# Nanobody mutations against MutS

The target is the DNA mismatch repair protein MutS from a Planctomycetota bacterium, possibly a single domain of it.

Target sequence: MLKVDLHDVARDGAAIERALREAFEEAERLRVKCLQIVHGKGTGQLKRRVDRFLKEPQVKAVTRNIDHDSRNWGRLFIYFRWPERNRA

Starting nanobody, numbered sequentially like the target: EVQLVESGGGLVQPGGSLRLSCAASGSISSSAVMAWYRQAPGKGRELVAGISGSGVTYYADSVKGRFTISRDNAKNTLYLQMNSLRPEDTAVYYCAFTTGGFGASLEDYYWGQGTLVTVSS

Backbone model:
Amino acid sequence: MLKVDLHDVARDGAAIERALREAFEEAERLRVKCLQIVHGKGTGQLKRRVDRFLKEPQVKAVTRNIDHDSRNWGRLFIYFRWPERNRA
Amino acid sequence: EVQLVESGGGLVQPGGSLRLSCAASGSISSSAVMAWYRQAPGKGRELVAGISGSGVTYYADSVKGRFTISRDNAKNTLYLQMNSLRPEDTAVYYCAFTTGGFGASLEDYYWGQGTLVTVSS
Repeated sequence: MLKVDLHDVARDGAAIERALREAFEEAERLRVKCLQIVHGKGTGQLKRRVDRFLKEPQVKAVTRNIDHDSRNWGRLFIYFRWPERNRA
Repeated sequence: EVQLVESGGGLVQPGGSLRLSCAASGSISSSAVMAWYRQAPGKGRELVAGISGSGVTYYADSVKGRFTISRDNAKNTLYLQMNSLRPEDTAVYYCAFTTGGFGASLEDYYWGQGTLVTVSS
């Protein structure tokens, strides 16, 4: 399982975007089933950035399901559907 | 040059815990991926857990929920906390780093010498 904890990188928006993009690239490279994103509970700033990232077309295209952890709203899980070889 | 030195391996009973450490003697890029690999007798090296400079972590399914990777940048040290150990976890554990991402070719990693973990009654 792949995980990105944005609490460790939350100094500025560019660093957050880079971490999310890197996590997505690694998820694709490894073809993982699930990516956990930890954004914390603070002001909701990180969660809003994560929500915006999840709406990007390239992310939506391979997202099967998003589990918003009801017991800990400071994190979520993206479950992927990766295209098969020769998908086009 | 950077040197990686692992420690913390040993003999432990099933269900036990060990904490592996990997001290780097030099500057490792803040963007580098650091990882623990293991090699059981007669097998190839397999990625156990990894952590990137951006805080992305990876766990193999066989260790998820039992192992925790962490990185202390101030001490330039990588850790692997191994709980609920099983005989199947017996292997030489290697610390490694690369700038090429978790799935990089093994040739692109800079390797430590390894530390043996034996889980046996």

All structures and outcomes here come from a model's predictions, and none from experiment.

## Step 1: F102I

What happens when isoleucine replaces Phe102 in the binder's CDR3?

Prediction: The effect is positive. The starting design cannot be placed reliably on the target, whereas Ile102 rests against the target's helical Glu26 and hydrogen-bonds to it through the backbone. A compact aliphatic side chain may fit here more easily than a ring. This design becomes the template for further mutations.

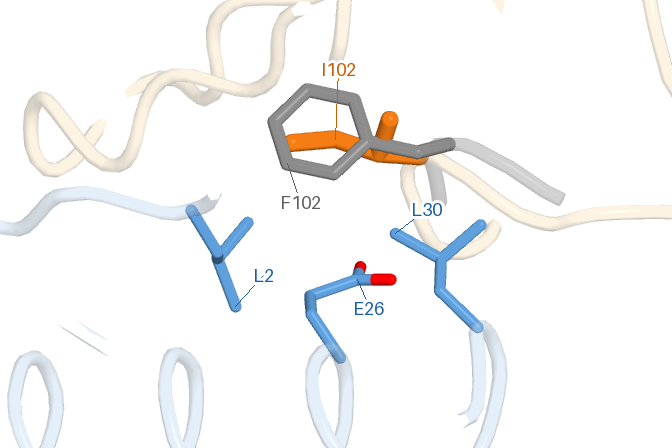
F102I near target Leu2, Glu26 and Leu30, with the old side chain gray, the new one orange and target residues blue. Throughout, dashed lines are the polar contacts of just the one model drawn; some don't hold up in repeat predictions, and the text doesn't count them.

## Step 2: G55H + G101N

What if Gly55 in CDR2 and Gly101 in CDR3 both gain polar side chains?

Prediction: The variant is a much poorer predicted binder. Gly55 only grazes the target's Lys3 to Asp5, and Gly101 its Glu26 and Arg29. The variant has no dependable placement, and either mutation could be responsible.

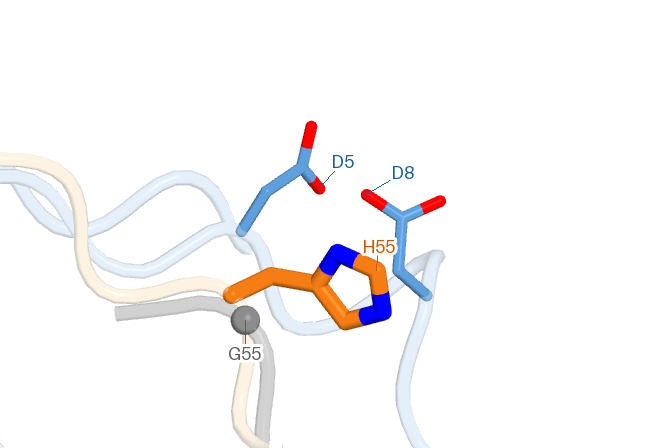
G55H beside target Asp5 and Asp8.

## Step 3: S52F + V56T

How does CDR2 respond to an aromatic 52 and a polar 56?

Prediction: The effect is strongly negative. In the template, Ser52 hydrogen-bonds to target Glu22, and Val56 nestles against target Leu2, Val4 and Ala23. Phenylalanine cannot make that bond, and threonine brings a hydroxyl to a greasy patch. Either might explain why the binding mode becomes uncertain.

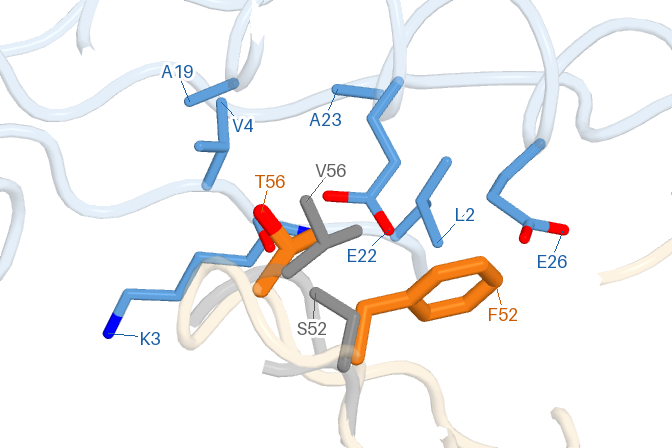
S52F + V56T overlaid on the template's pose, near target Leu2, Val4, Glu22 and Ala23.

## Step 4: G55Y + Y59L

Suppose CDR2 gains a tyrosine at 55 and gives one up at 59?

Prediction: This is a better predicted binder. Tyr55 reaches target Asp8, beyond the glycine's light contacts, while Leu59 keeps Tyr59's backbone hydrogen bond with target Met1. The added surface at 55 may help, though the mutations are not tested separately. Both enter the template.

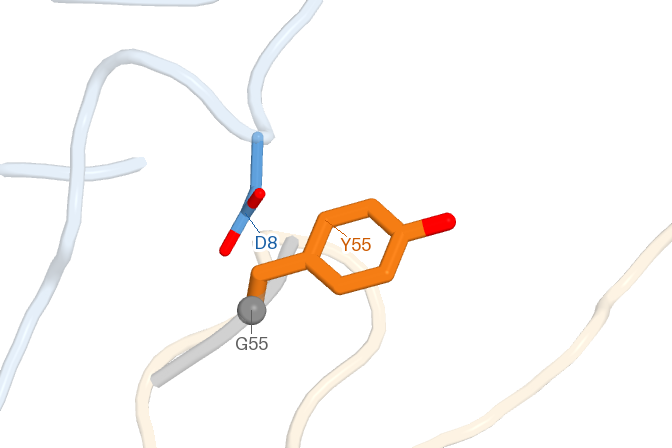
G55Y beside target Asp8.

## Step 5: I102N

How does asparagine compare with isoleucine at binder position 102?

Prediction: The effect is large and negative. Template Ile102 lies against target Glu26 and Leu30, with its backbone bonded to Glu26. Asn102 loses all of this and merely brushes target Arg29. The sizes are similar, so hydrophobic character probably matters.

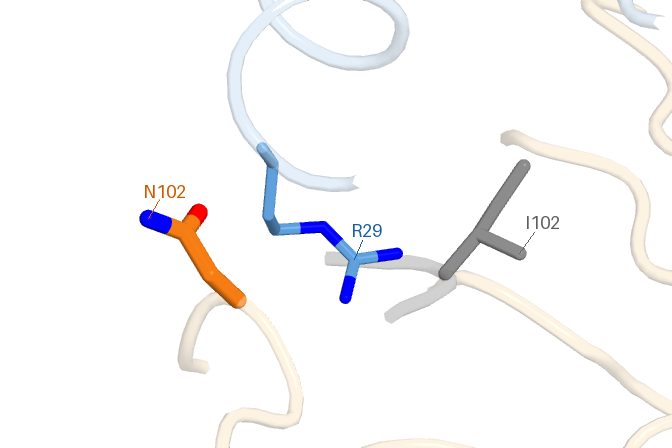
I102N near target Arg29, with the old binder overlaid on the new pose.

## Step 6: V56F + I102H

What do rings at binder positions 56 and 102 do?

Prediction: They give a far poorer predicted binder, with no trustworthy pose. Val56 sits between the target's strand (Leu2, Val4) and helix (Glu22, Ala23, Glu26), where phenylalanine may be too bulky. Histidine also removes the aliphatic side chain facing target Leu30.

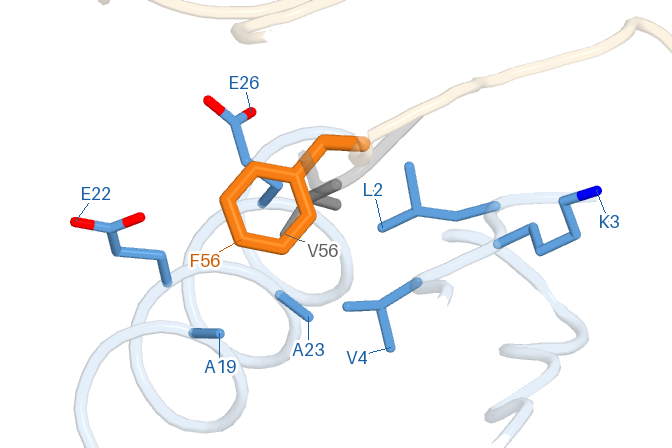
V56F among target Leu2, Val4, Glu22, Ala23 and Glu26.

## Step 7: L59Y + G101R

What if the binder regains Tyr59 and takes arginine at 101?

Prediction: The effect is sharply negative. The complex is no longer well defined, so Leu59's backbone bond with target Met1 has no clear counterpart. Earlier templates accommodate Tyr59, which casts suspicion on Arg101: it replaces a flexible glycine near the target's positive Arg29.

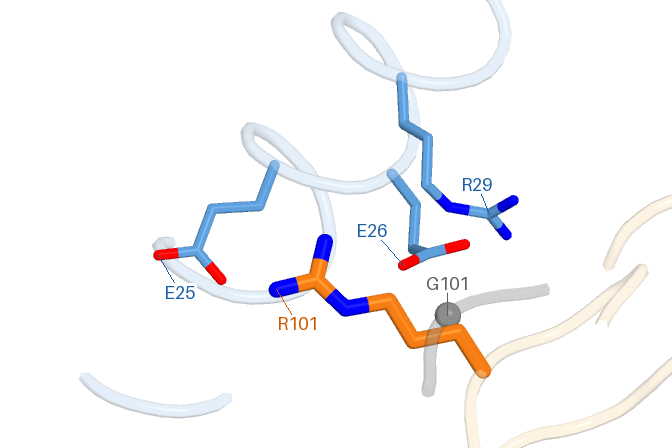
G101R near target Glu25, Glu26 and Arg29.

## Step 8: G103F

What follows from phenylalanine at CDR3 position 103?

Prediction: The result is a much poorer predicted binder. Gly103 skims target Glu26, Arg29 and Leu30, but with Phe103 the model finds no convincing arrangement. The ring may crowd the helix, or the loop may need glycine's flexibility.

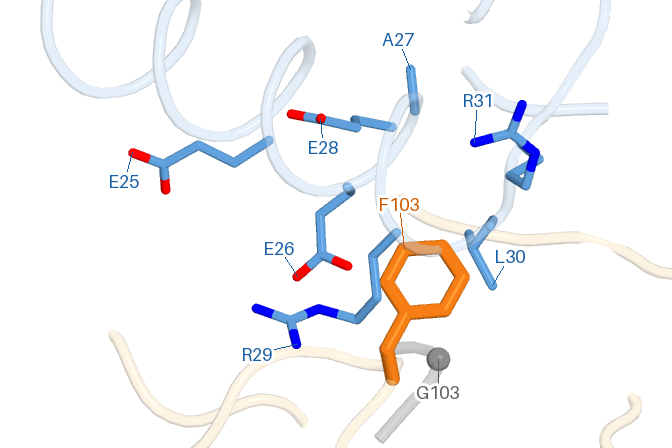
G103F overlaid on the template's pose, along target Glu25 to Arg31.

## Step 9: G103L

And leucine at the same binder position?

Prediction: Its effect is also strongly negative. Glycine's light contact with the target helix again gives way to an uncertain placement. Since aromatic and aliphatic replacements fare alike, limited room or backbone geometry is the likely constraint.

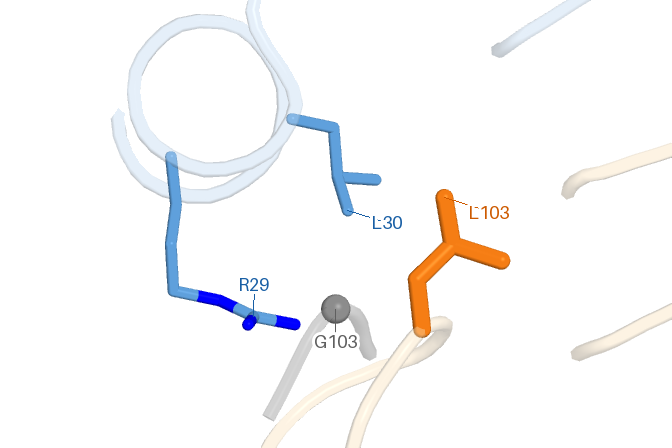
G103L beside target Arg29 and Leu30.

## Step 10: Y55W

How does tryptophan compare with the binder's Tyr55?

Prediction: It makes a poorer predicted binder. Trp55 trades target Asp8 for Val9 and Ala19, and forms a backbone hydrogen bond with target Asp5. However, binder Ser52 and Ser54 lose their hydrogen bonds to target Glu22, and Ser54 leaves Ala19. Those losses may outweigh the gains.

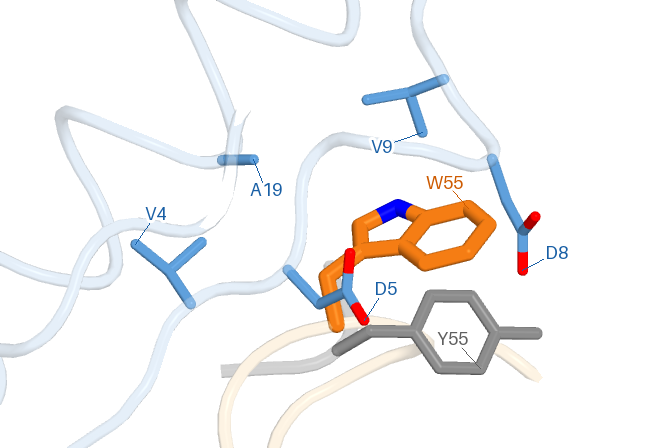
Y55W among target Val4, Asp5, Asp8, Val9 and Ala19.

## Step 11: Y55V + A104K

What about valine at CDR2 position 55 with lysine at CDR3 position 104?

Prediction: The effect is heavily negative, leaving the pose unresolved. Valine removes the ring that meets target Asp8. Ala104 only just reaches target Arg29, so lysine could bring like charges together. Their separate contributions are unknown.

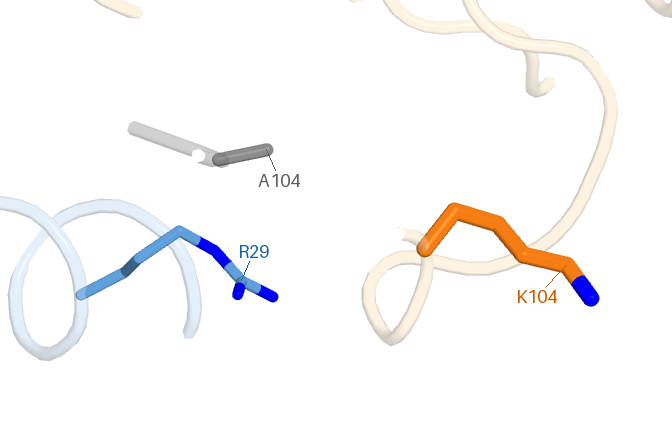
A104K overlaid on the template's pose, near target Arg29.

## Step 12: G101W + I102T

How does CDR3 fare with tryptophan at 101 and threonine at 102?

Prediction: This is a far poorer predicted binder, without a reliable placement. Tryptophan adds bulk where glycine grazes target Glu26 and Arg29. Threonine offers less hydrophobic surface to target Leu30 than isoleucine does, echoing step 5.

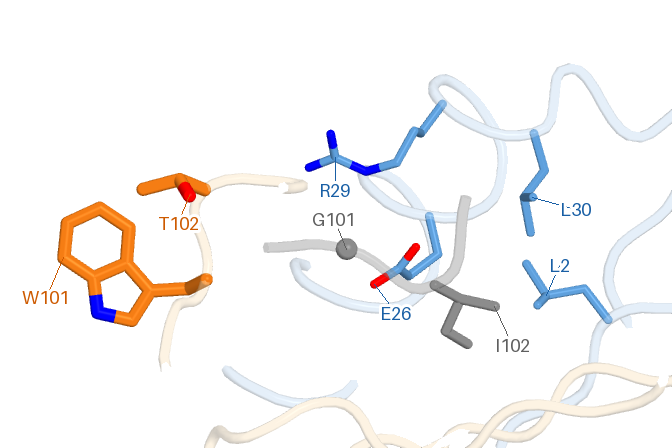
G101W + I102T overlaid on the template's pose, near target Leu2, Glu26, Arg29 and Leu30.

## Step 13: S54G + Y58H

What happens when these two CDR2 side chains shrink?

Prediction: The effect is negative. Gly54 gives up serine's hydrogen bond to target Glu22 and its contact with Ala19. His58 still meets target Leu2 and Leu30, although it is less hydrophobic than tyrosine. Binder Tyr55 shifts from target Asp8 to Val9 and bonds with Asp5's backbone, apparently without compensating.

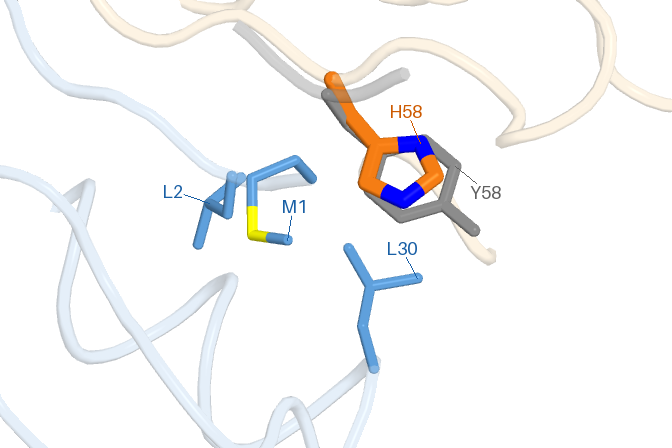
Y58H beside target Met1, Leu2 and Leu30.

## Step 14: T57S + Y58F

What if CDR2 loses a methyl at 57 and a hydroxyl at 58?

Prediction: The variant is a poorer predicted binder. Ser57 keeps the backbone pairing with target Lys3 but lacks threonine's additional bond to that backbone. Phe58 adds target Val32 to Leu2 and Leu30, and binder Tyr55 gains target Asp5 and Val9. Yet binder Ser52 and Ser54 release target Glu22, and Ser54 leaves Ala19, so lost polar contacts may again be the cost.

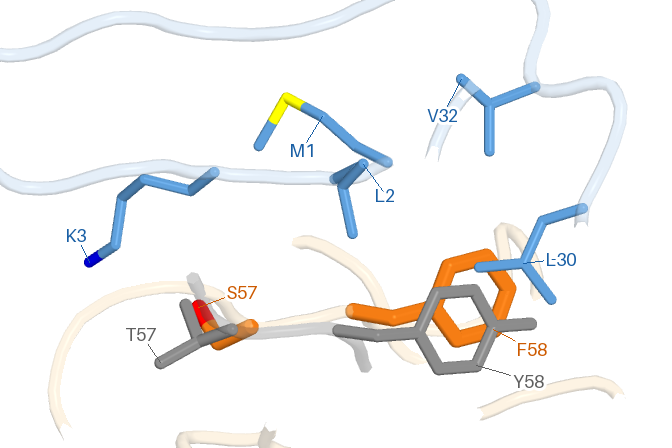
T57S + Y58F near target Leu2, Lys3, Leu30 and Val32.

## Step 15: V56W + G101Q

What comes of enlarging binder residues 56 and 101 together?

Prediction: A large negative effect follows, and the pose becomes uncertain. Tryptophan may overfill valine's space between the target's strand and helix, while glutamine replaces the glycine skirting target Glu26 and Arg29. Neither mutation is isolated.

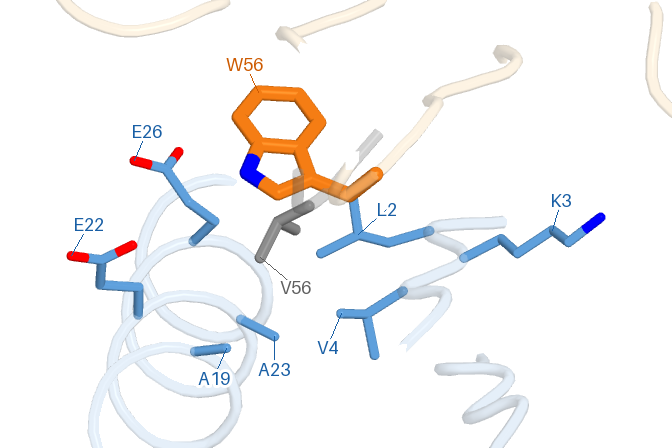
V56W among target Leu2, Val4, Glu22, Ala23 and Glu26.

## Step 16: S52R + V56I

What do arginine at 52 and isoleucine at 56 do to CDR2?

Prediction: They yield a much better predicted binder. Where Ser52 hydrogen-bonds to target Glu22, Arg52 lies against Glu22 and Glu26 and forms salt bridges with both and with Glu25, despite the target's nearby Arg29. Ile56 keeps target Val4, Glu22 and Ala23 but not Leu2 or Glu26.

Binder Tyr55 moves from target Asp8 to Val9 and Ala19 and bonds with Asp5's backbone, while binder Ser54 loses Ala19 and Glu22. Similar shifts accompany losses in steps 10 and 14, so charge pairing is a plausible source of the gain, although Ile56 may contribute. Both mutations join the template.

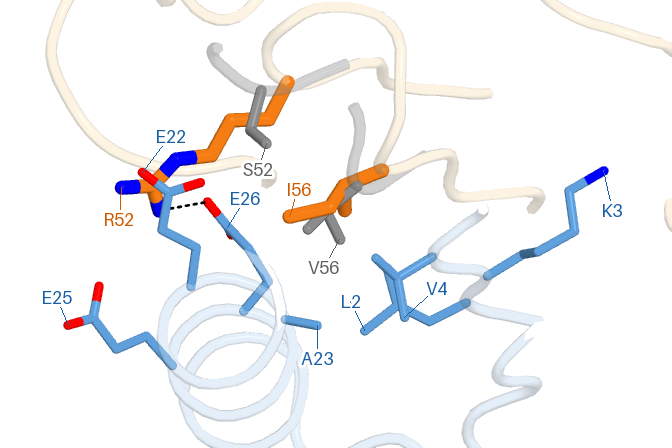
S52R + V56I among target Val4, Glu22, Ala23, Glu25 and Glu26.

## Step 17: Y55R + Y58H

How does CDR2 fare with arginine and histidine in place of these tyrosines?

Prediction: The effect is strongly negative, and no dependable pose emerges. In this template, Tyr55 covers target Val9 and Ala19 and hydrogen-bonds to Glu22, while Tyr58 covers target Leu2, Leu30 and Val32. More polar replacements probably suit these hydrophobic patches less well.

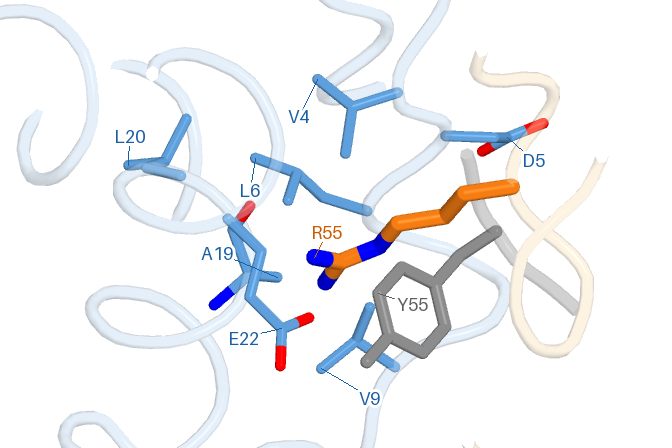
Y55R overlaid on the template's pose, near target Asp5, Val9, Ala19 and Glu22.

## The final design and what the target wants

The best design comes from step 16 and carries S52R + G55Y + V56I + Y59L + F102I. It is a far better predicted binder than the start, with a confidently modelled interface.

Final sequence: EVQLVESGGGLVQPGGSLRLSCAASGSISSSAVMAWYRQAPGKGRELVAGIRGSYITYLADSVKGRFTISRDNAKNTLYLQMNSLRPEDTAVYYCAFTTGGIGASLEDYYWGQGTLVTVSS

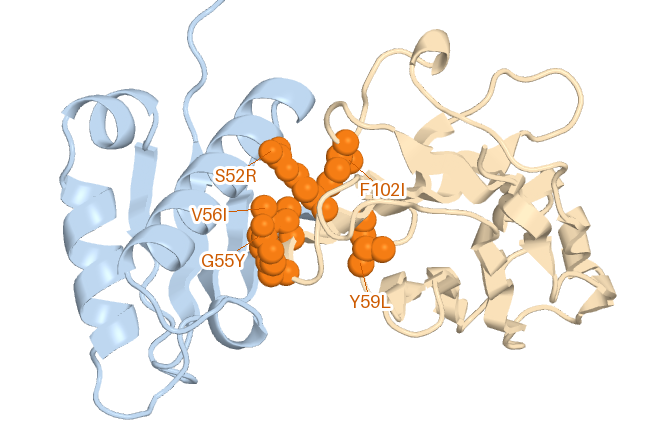
The final complex, with the target pale blue, the binder pale orange and side chains changed from the start as orange spheres.

The predictions favor an interface carried mainly by CDR2. The backbones of binder residues 55, 57 and 59 pair with the target's strand at Asp5, Lys3 and Met1, and framework Lys64 also touches Met1. Favored side chains are arginine at 52 facing the target's glutamates, a medium aliphatic residue at 56 between strand and helix, and tyrosines at 55 and 58 over hydrophobic patches, with Thr57 retained. In CDR3, they favor isoleucine at 102 against target Glu26 and Leu30, flanked by glycines.

Single mutations argue against phenylalanine or asparagine at 102, bulky residues at 103 and tryptophan at 55. Paired mutations suggest, less firmly, avoiding side chains at 101, aromatic or polar residues at 56, lysine at 104, and losing bonds to target Glu22 without replacing them.